A methionine on a surface helix, with an isoleucine and a valine close by, marks a hydrophobic patch on the FkbM family methyltransferase from Phenylobacterium sp. This protein is the target, and the binder is a helical minibinder of 90 residues.

Target sequence: MTARLVRPERNTSYALGGVDVVLKSILRDVQVGTYLDIGANHPVNYSNTYLFYEMGWSGFAVDGNIAYMVDWSKNRPRDKFLNEIVTDSRKTVIFEIFPDSTMSTIEKSTGERYRKRFDSSEINEIECESTTIFEIYRSTIKTEVHLMSIDIEGEEINALRGARLDVFRPGVVCVEIKSVSVHNIRDNEVYQYMEGFGYHLIAKMPLDSIFVDTRKPYLSWIPDGIV

Starting binder: SNEDVDEYNLKKLLRFYEKQIKKFKKFVKKSKKSGKIDEKKYKKRYKQVLVLYELLKKLKEFVNKKELDKAFKYAEKFKENVNEYKKFVN

All structures here are computed, and every effect on binding is a model's judgment of the interface, not a measurement.

At the start, the binder's first helix lays N9, L10, K12, L13 and F16 across target I66 and M69, while its third helix meets target V70, D71, S73 and K74. Each mutant is made from the best design so far, the incumbent, and compared with it. All mutations are in the binder.

What happens with N2W, K12S and A75M together?

Predicted binding is far weaker. In the incumbent, N2 rests on target K80, A75 grazes target V70, and K12 lies against target I66 while hydrogen bonding to the side chain and backbone of target N83. Serine is probably too short to replace that lysine, but the mutant cannot be placed reliably and no single mutation can be blamed.

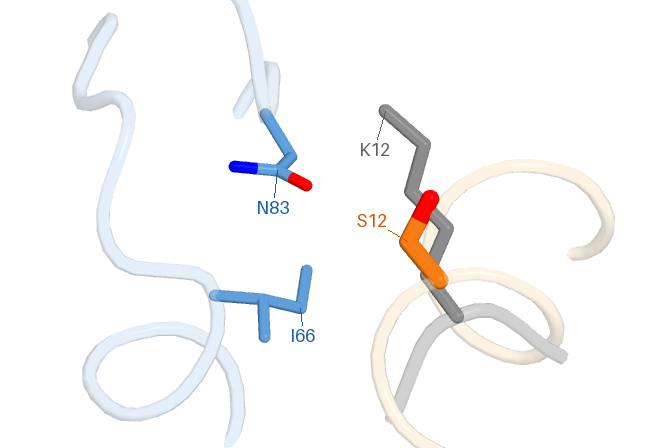
K12S beside target I66 and N83, with the old side chain gray, the new one orange and target residues blue. The close-ups each come from a single predicted structure, whose polar contacts are dashed; the text goes by what most predictions agree on, which may be fewer bonds.

How does A75M fare when paired with E76Q?

This mutant is less likely to bind, by the model. Both sites are on the third helix, where E76 lies against target V70 and K74. Removing a negative charge near that lysine or crowding the valine with methionine could hurt, though the modelled complex is too uncertain to tell.

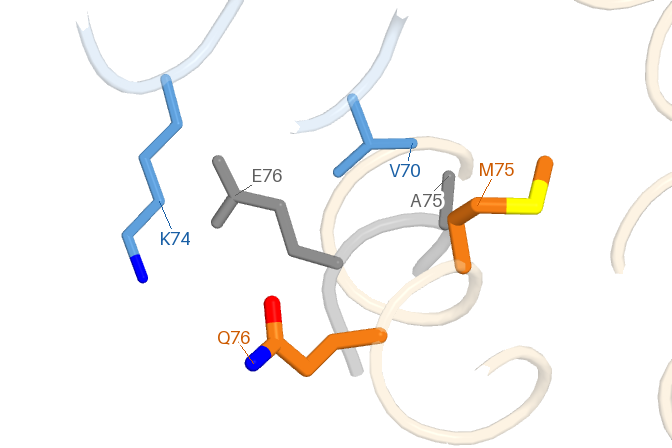
E76Q and A75M near target V70 and K74.

What do K23H and E76D do?

They leave predicted binding about the same. D76 stays against target V70 and forms a salt bridge with target K74. However, H23 lacks the lysine's hydrogen bond to target N124, and binder K79 comes off target V70. Gains and losses may cancel, and the starting design remains the incumbent.

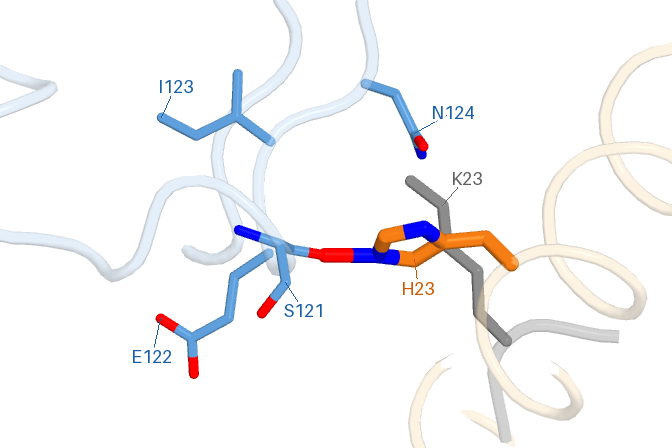
K23H with target S121, E122, I123 and N124.

And Y17W with E76L?

Expected affinity hardly moves, so neither is kept. Tryptophan, like tyrosine, only brushes target V70, and L76 holds that valine while letting go of target K74. Elsewhere, binder F16 trades target A67 for I126, and binder D6 loses its salt bridge to target K80. A charge at position 76 seems dispensable here.

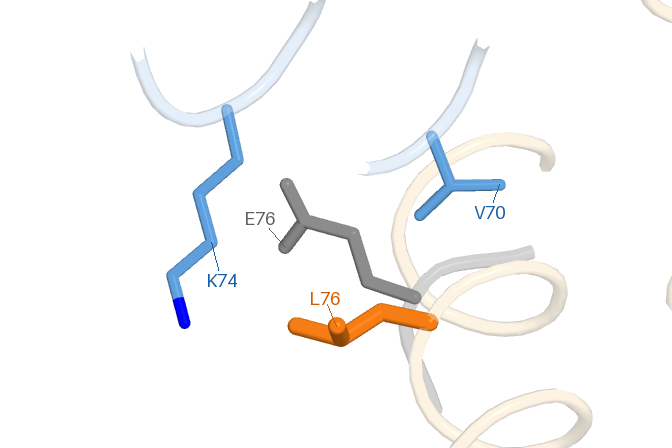
E76L next to target V70 and K74.

What is the effect of F16M plus K23S?

The pair is expected to reduce affinity. It removes an aromatic ring from target I66 and A67, along with the amine that hydrogen bonds to target N124. Either loss could matter, and the model offers no dependable arrangement in which to inspect the replacements.

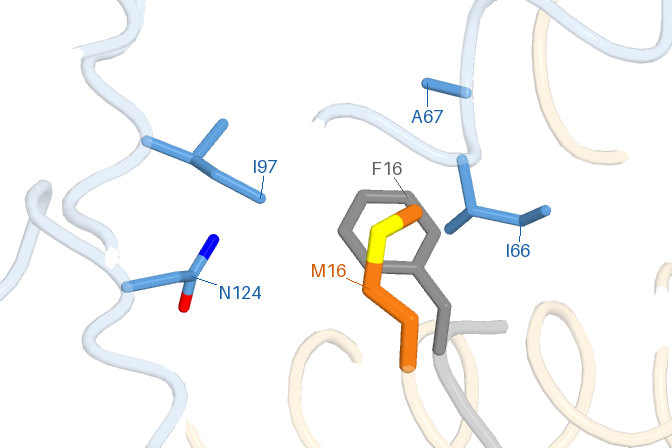
F16M among target I66, A67, I97 and N124.

How about K12R and F27R?

This mutant is expected to be a stronger binder, and it becomes the incumbent. R12 still lies against target I66 and hydrogen bonds to target N83, though the bond to that residue's backbone goes. Position 27, farther along the first helix, has no consistent partner before or after. These contacts do not explain the gain.

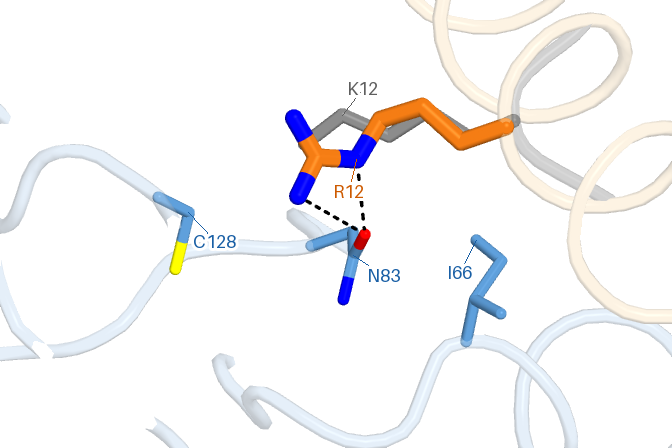
K12R with target I66, N83 and C128.

What follows from V5Q, N9M and K23V, all on the first helix?

Predicted binding is weaker. Q5, like valine, only skims the target. M9 keeps target I66 and M69 and reaches target N83, but gives up a hydrogen bond to the backbone of target F81. V23 leans on target E122 in place of lysine's hydrogen bonds to target I123 and N124. The lost bonds may outweigh the gains, which include a salt bridge from binder E80 to target K74.

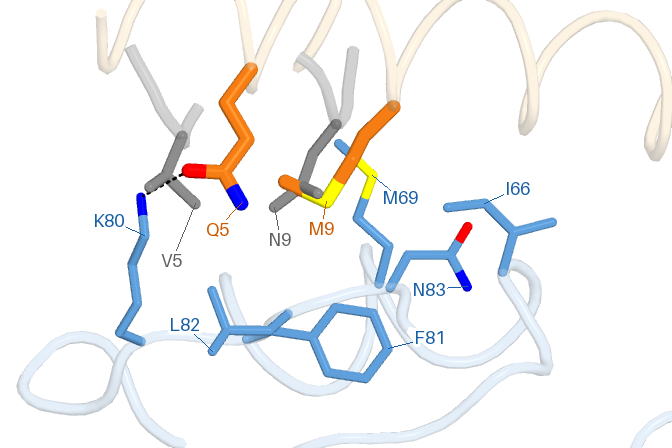
N9M and V5Q near target I66, M69 and K80 through N83.

What if the third helix takes F72L, K79Q and K86I?

The result is more likely to bind, by the model, and all three mutations are carried forward. I86 settles against target P99 and D100, where lysine had no lasting contact. L72 keeps target S73 but leaves M69, and Q79 forgoes the lysine's links to target A67, V70 and D71, including a salt bridge. The new nonpolar contact with proline may repay those losses, although I86 is not tested alone.

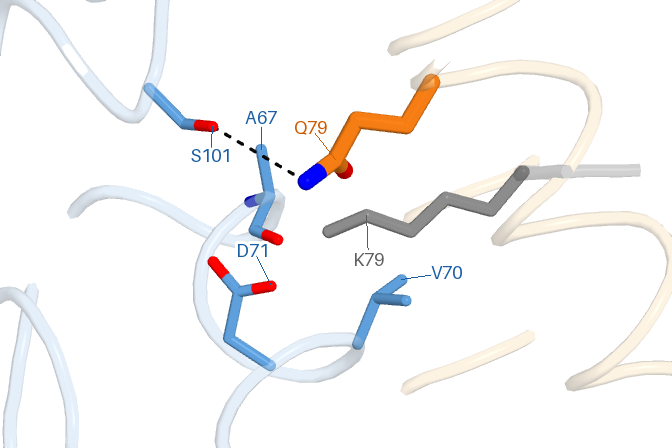
K79Q with target A67, V70, D71 and S101.

Where do K23R, Q79L and N83H lead?

They are expected to reduce affinity sharply. R23 hydrogen bonds to target N124 instead of the backbone of target I123, L79 meets target V70, and binder position 83 stays out of contact. Meanwhile binder L13 leaves target I66, and R27 loses a salt bridge that it makes to target E122 in the incumbent. The first helix may be seated less well.

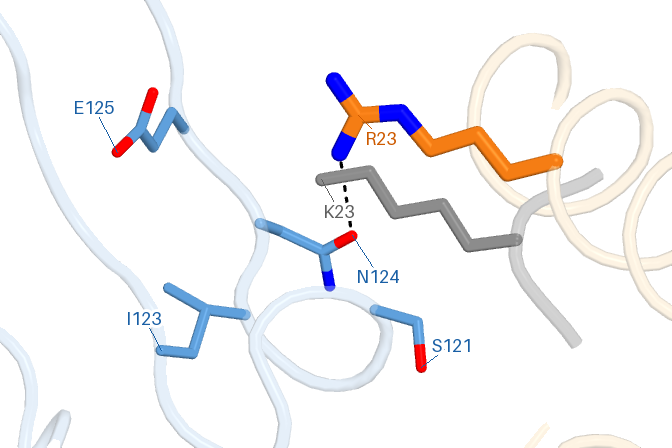
K23R beside target S121, I123, N124 and E125.

How does the binder respond to L13R, Q20E and F24L?

It is far less likely to bind, by the model, which finds no trustworthy placement for it. In the incumbent, L13 sits on target I66 and M69, Q20 only grazes target N124, and F24 has no regular target partner. Putting a charged arginine onto the hydrophobic patch is the likeliest cause, though that is an inference.

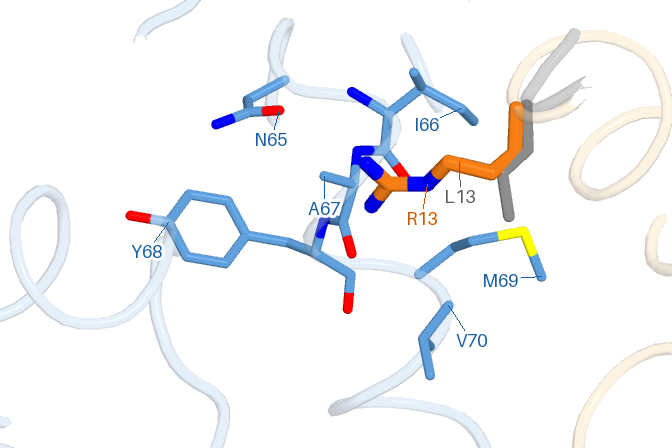
L13R, laid onto the earlier design's pose, with target N65 through V70.

What does K26E do on its own?

Predicted binding is essentially unchanged, and the incumbent stays. Neither lysine nor glutamate engages the target consistently from this spot on the first helix, which probably explains why reversing the charge matters so little.

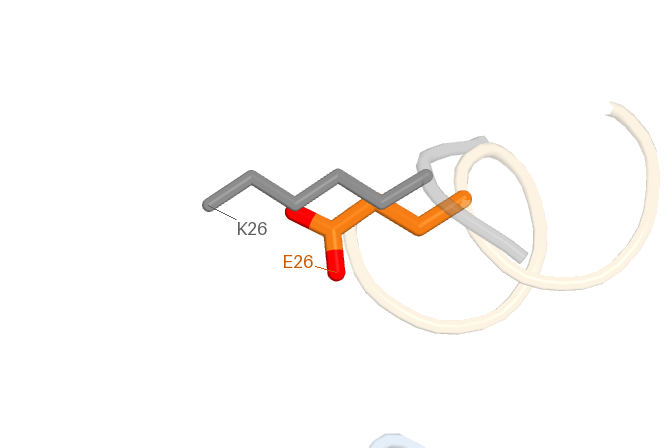
K26E, with no target residue near enough to draw.

What comes of combining V5L with F24L?

Together they are expected to enhance affinity, and both are kept. Valine only skims the target strand, whereas the longer leucine nestles against target K80 and L82. Binder F16 also gains target I126, and L72 reaches target M69. L24 remains off the interface, so L5 is the more obvious contributor, though an indirect effect of L24 is possible.

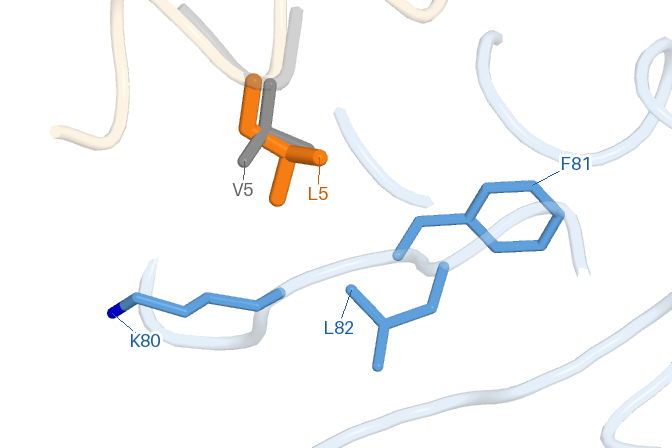
V5L against target K80, F81 and L82.

And if the mutations are N9L and Y17M?

The mutant is expected to be a much weaker binder. L9 touches target I66, M69 and F81, but its side chain cannot hydrogen bond to the F81 backbone. M17 loses tyrosine's faint contact with target V70, and binder L13 slips off target M69. New backbone bonds from binder R12 and Q79 evidently do not compensate. As with N9M, hydrophobic bulk seems a poor exchange for asparagine's amide.

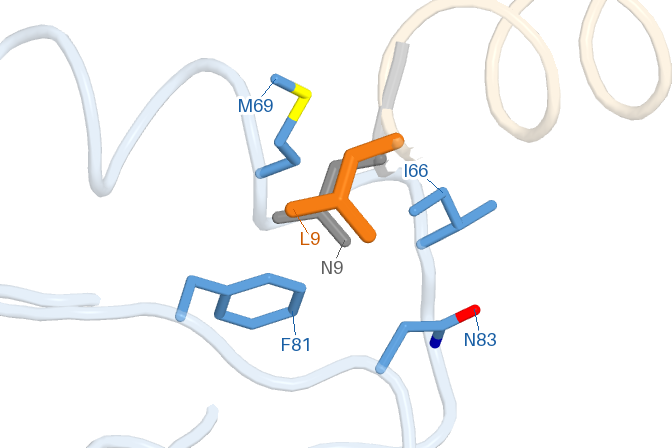
N9L among target I66, M69, F81 and N83.

What about D6Q alone?

Predicted binding is stronger, making this the new incumbent. Aspartate sits at the edge of contact with target M69 and S73, while glutamine hydrogen bonds to that serine. With no other mutation present, the gain belongs to D6Q, plausibly because the longer, neutral side chain can reach the hydroxyl.

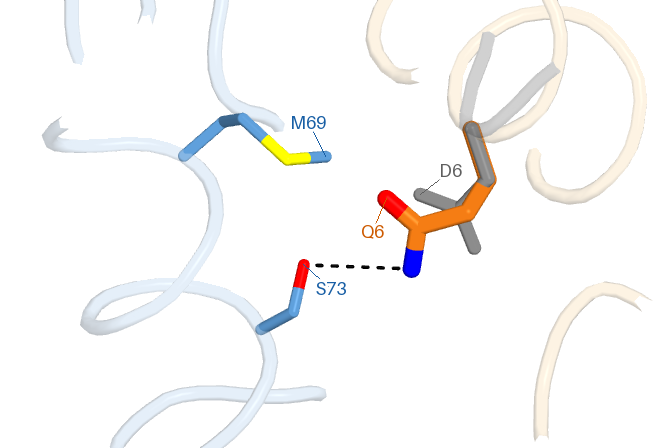
D6Q near target M69 and S73.

How do L56A and Q79L turn out?

By the model, this mutant is much less likely to bind. L79 keeps glutamine's contact with target V70 and adds target A67, while position 56, on the second helix, is off the interface either way. The contacts leave the drop unexplained. Alanine might loosen the binder's own core, but Q79L also appears in an earlier large setback.

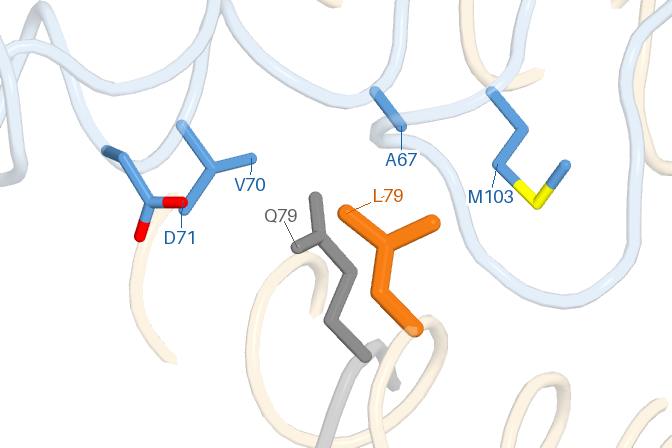
Q79L with target A67, V70, D71 and M103.

What do L5P, F16I and V82R bring about?

They are expected to reduce affinity. F16 spans target I66, I97, N124 and I126, of which isoleucine retains only I66. The binder shifts, with P5 lying on target R78, D79 and K80, and binder N9 and L10 leaving target M69. R82, like the valine before it, has no stable target contact. Both the missing ring and proline's tendency to disturb helices could contribute.

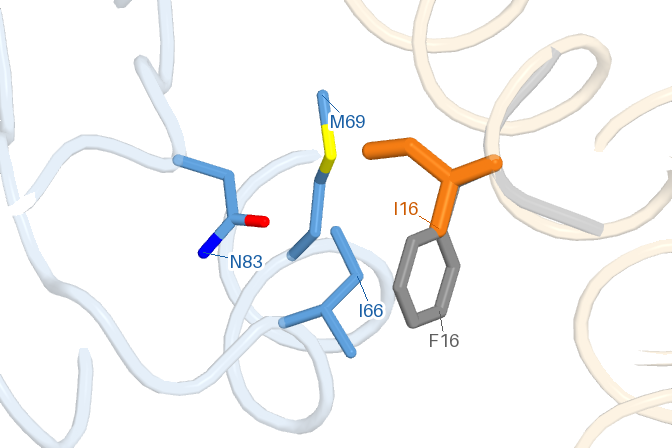
F16I, with the old binder laid onto the new pose, near target I66, M69 and N83.

What is the result of R12N with R27A?

Predicted binding weakens. N12 preserves arginine's contact with target I66 and its hydrogen bond to target N83, but A27 loses the packing and salt bridge with target E122. Binder N9, L13 and F16 also shed some hydrophobic contact. The missing charge pair is a reasonable suspect, though the shorter residue at 12 may play a part.

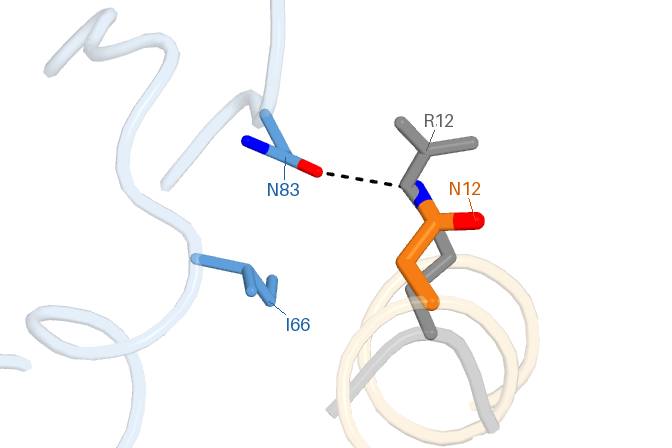
R12N beside target I66 and N83.

How does a mutant with N2S, L5M and N83E compare?

It is expected to be a far weaker binder. S2 drops a marginal contact with target K80, M5 covers target K80 and L82 as leucine does, and binder position 83 remains unengaged. Farther away, binder L13 loses target M69 and F16 loses target I126, while Q79 gains a hydrogen bond to target D71. Looser central packing may contribute, but the mutated sites themselves do not account for so large a fall.

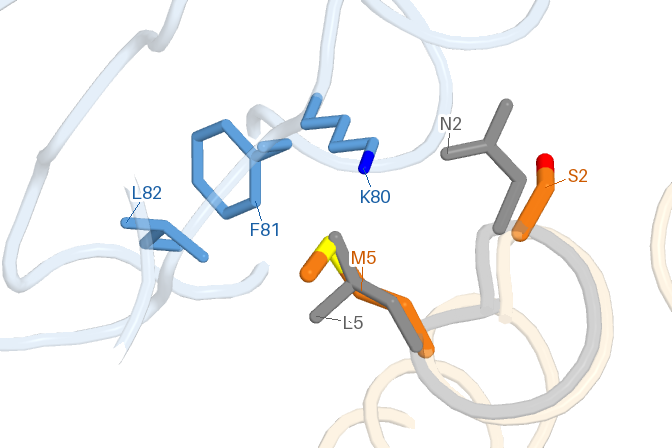
L5M and N2S near target K80, F81 and L82.

Which design comes out best?

It is the incumbent carrying V5L, D6Q, K12R, F24L, F27R, F72L, K79Q and K86I. Its predicted binding is far stronger than that of the starting design, and its interface is modelled with confidence.

Final binder: SNEDLQEYNLKRLLRFYEKQIKKLKKRVKKSKKSGKIDEKKYKKRYKQVLVLYELLKKLKEFVNKKELDKALKYAEKFQENVNEYIKFVN

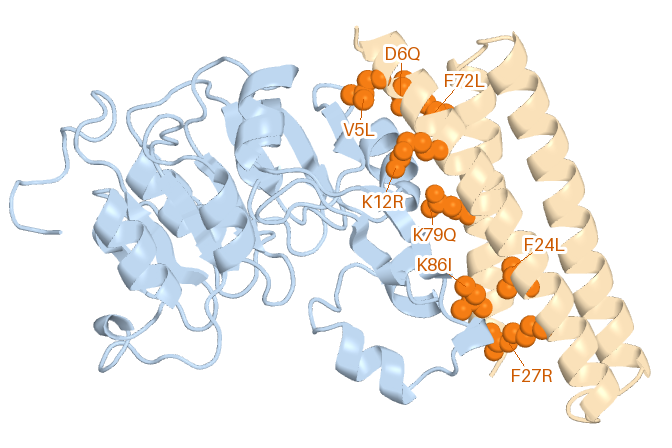
The whole final complex, with the target pale blue, the binder pale orange and side chains that differ from the start as orange spheres.

So what does this target want from a binder?

The predictions favor a helix that covers target I66 and M69 with nonpolar side chains: leucines at 10 and 13, and an aromatic ring at 16 that extends to target I97 and I126. Leucine at 5 continues this surface onto target K80 and L82. Around it, they favor polar groups of suitable reach: Q6 for target S73, N9 for the backbone of target F81, R12 for target N83, K23 for the backbone of target I123, and R27 for target E122. The third helix adds L72 on target M69 and S73, E76 and Q79 on target V70, and I86 on target P99. Binder positions 26 and 76 appear to allow some variation.

The predictions disfavor mutants that make position 9 hydrophobic, put arginine at 13, remove the ring at 16, or place proline at 5 or leucine at 79. Each of those changes comes with other mutations, so they are cautions rather than isolated effects.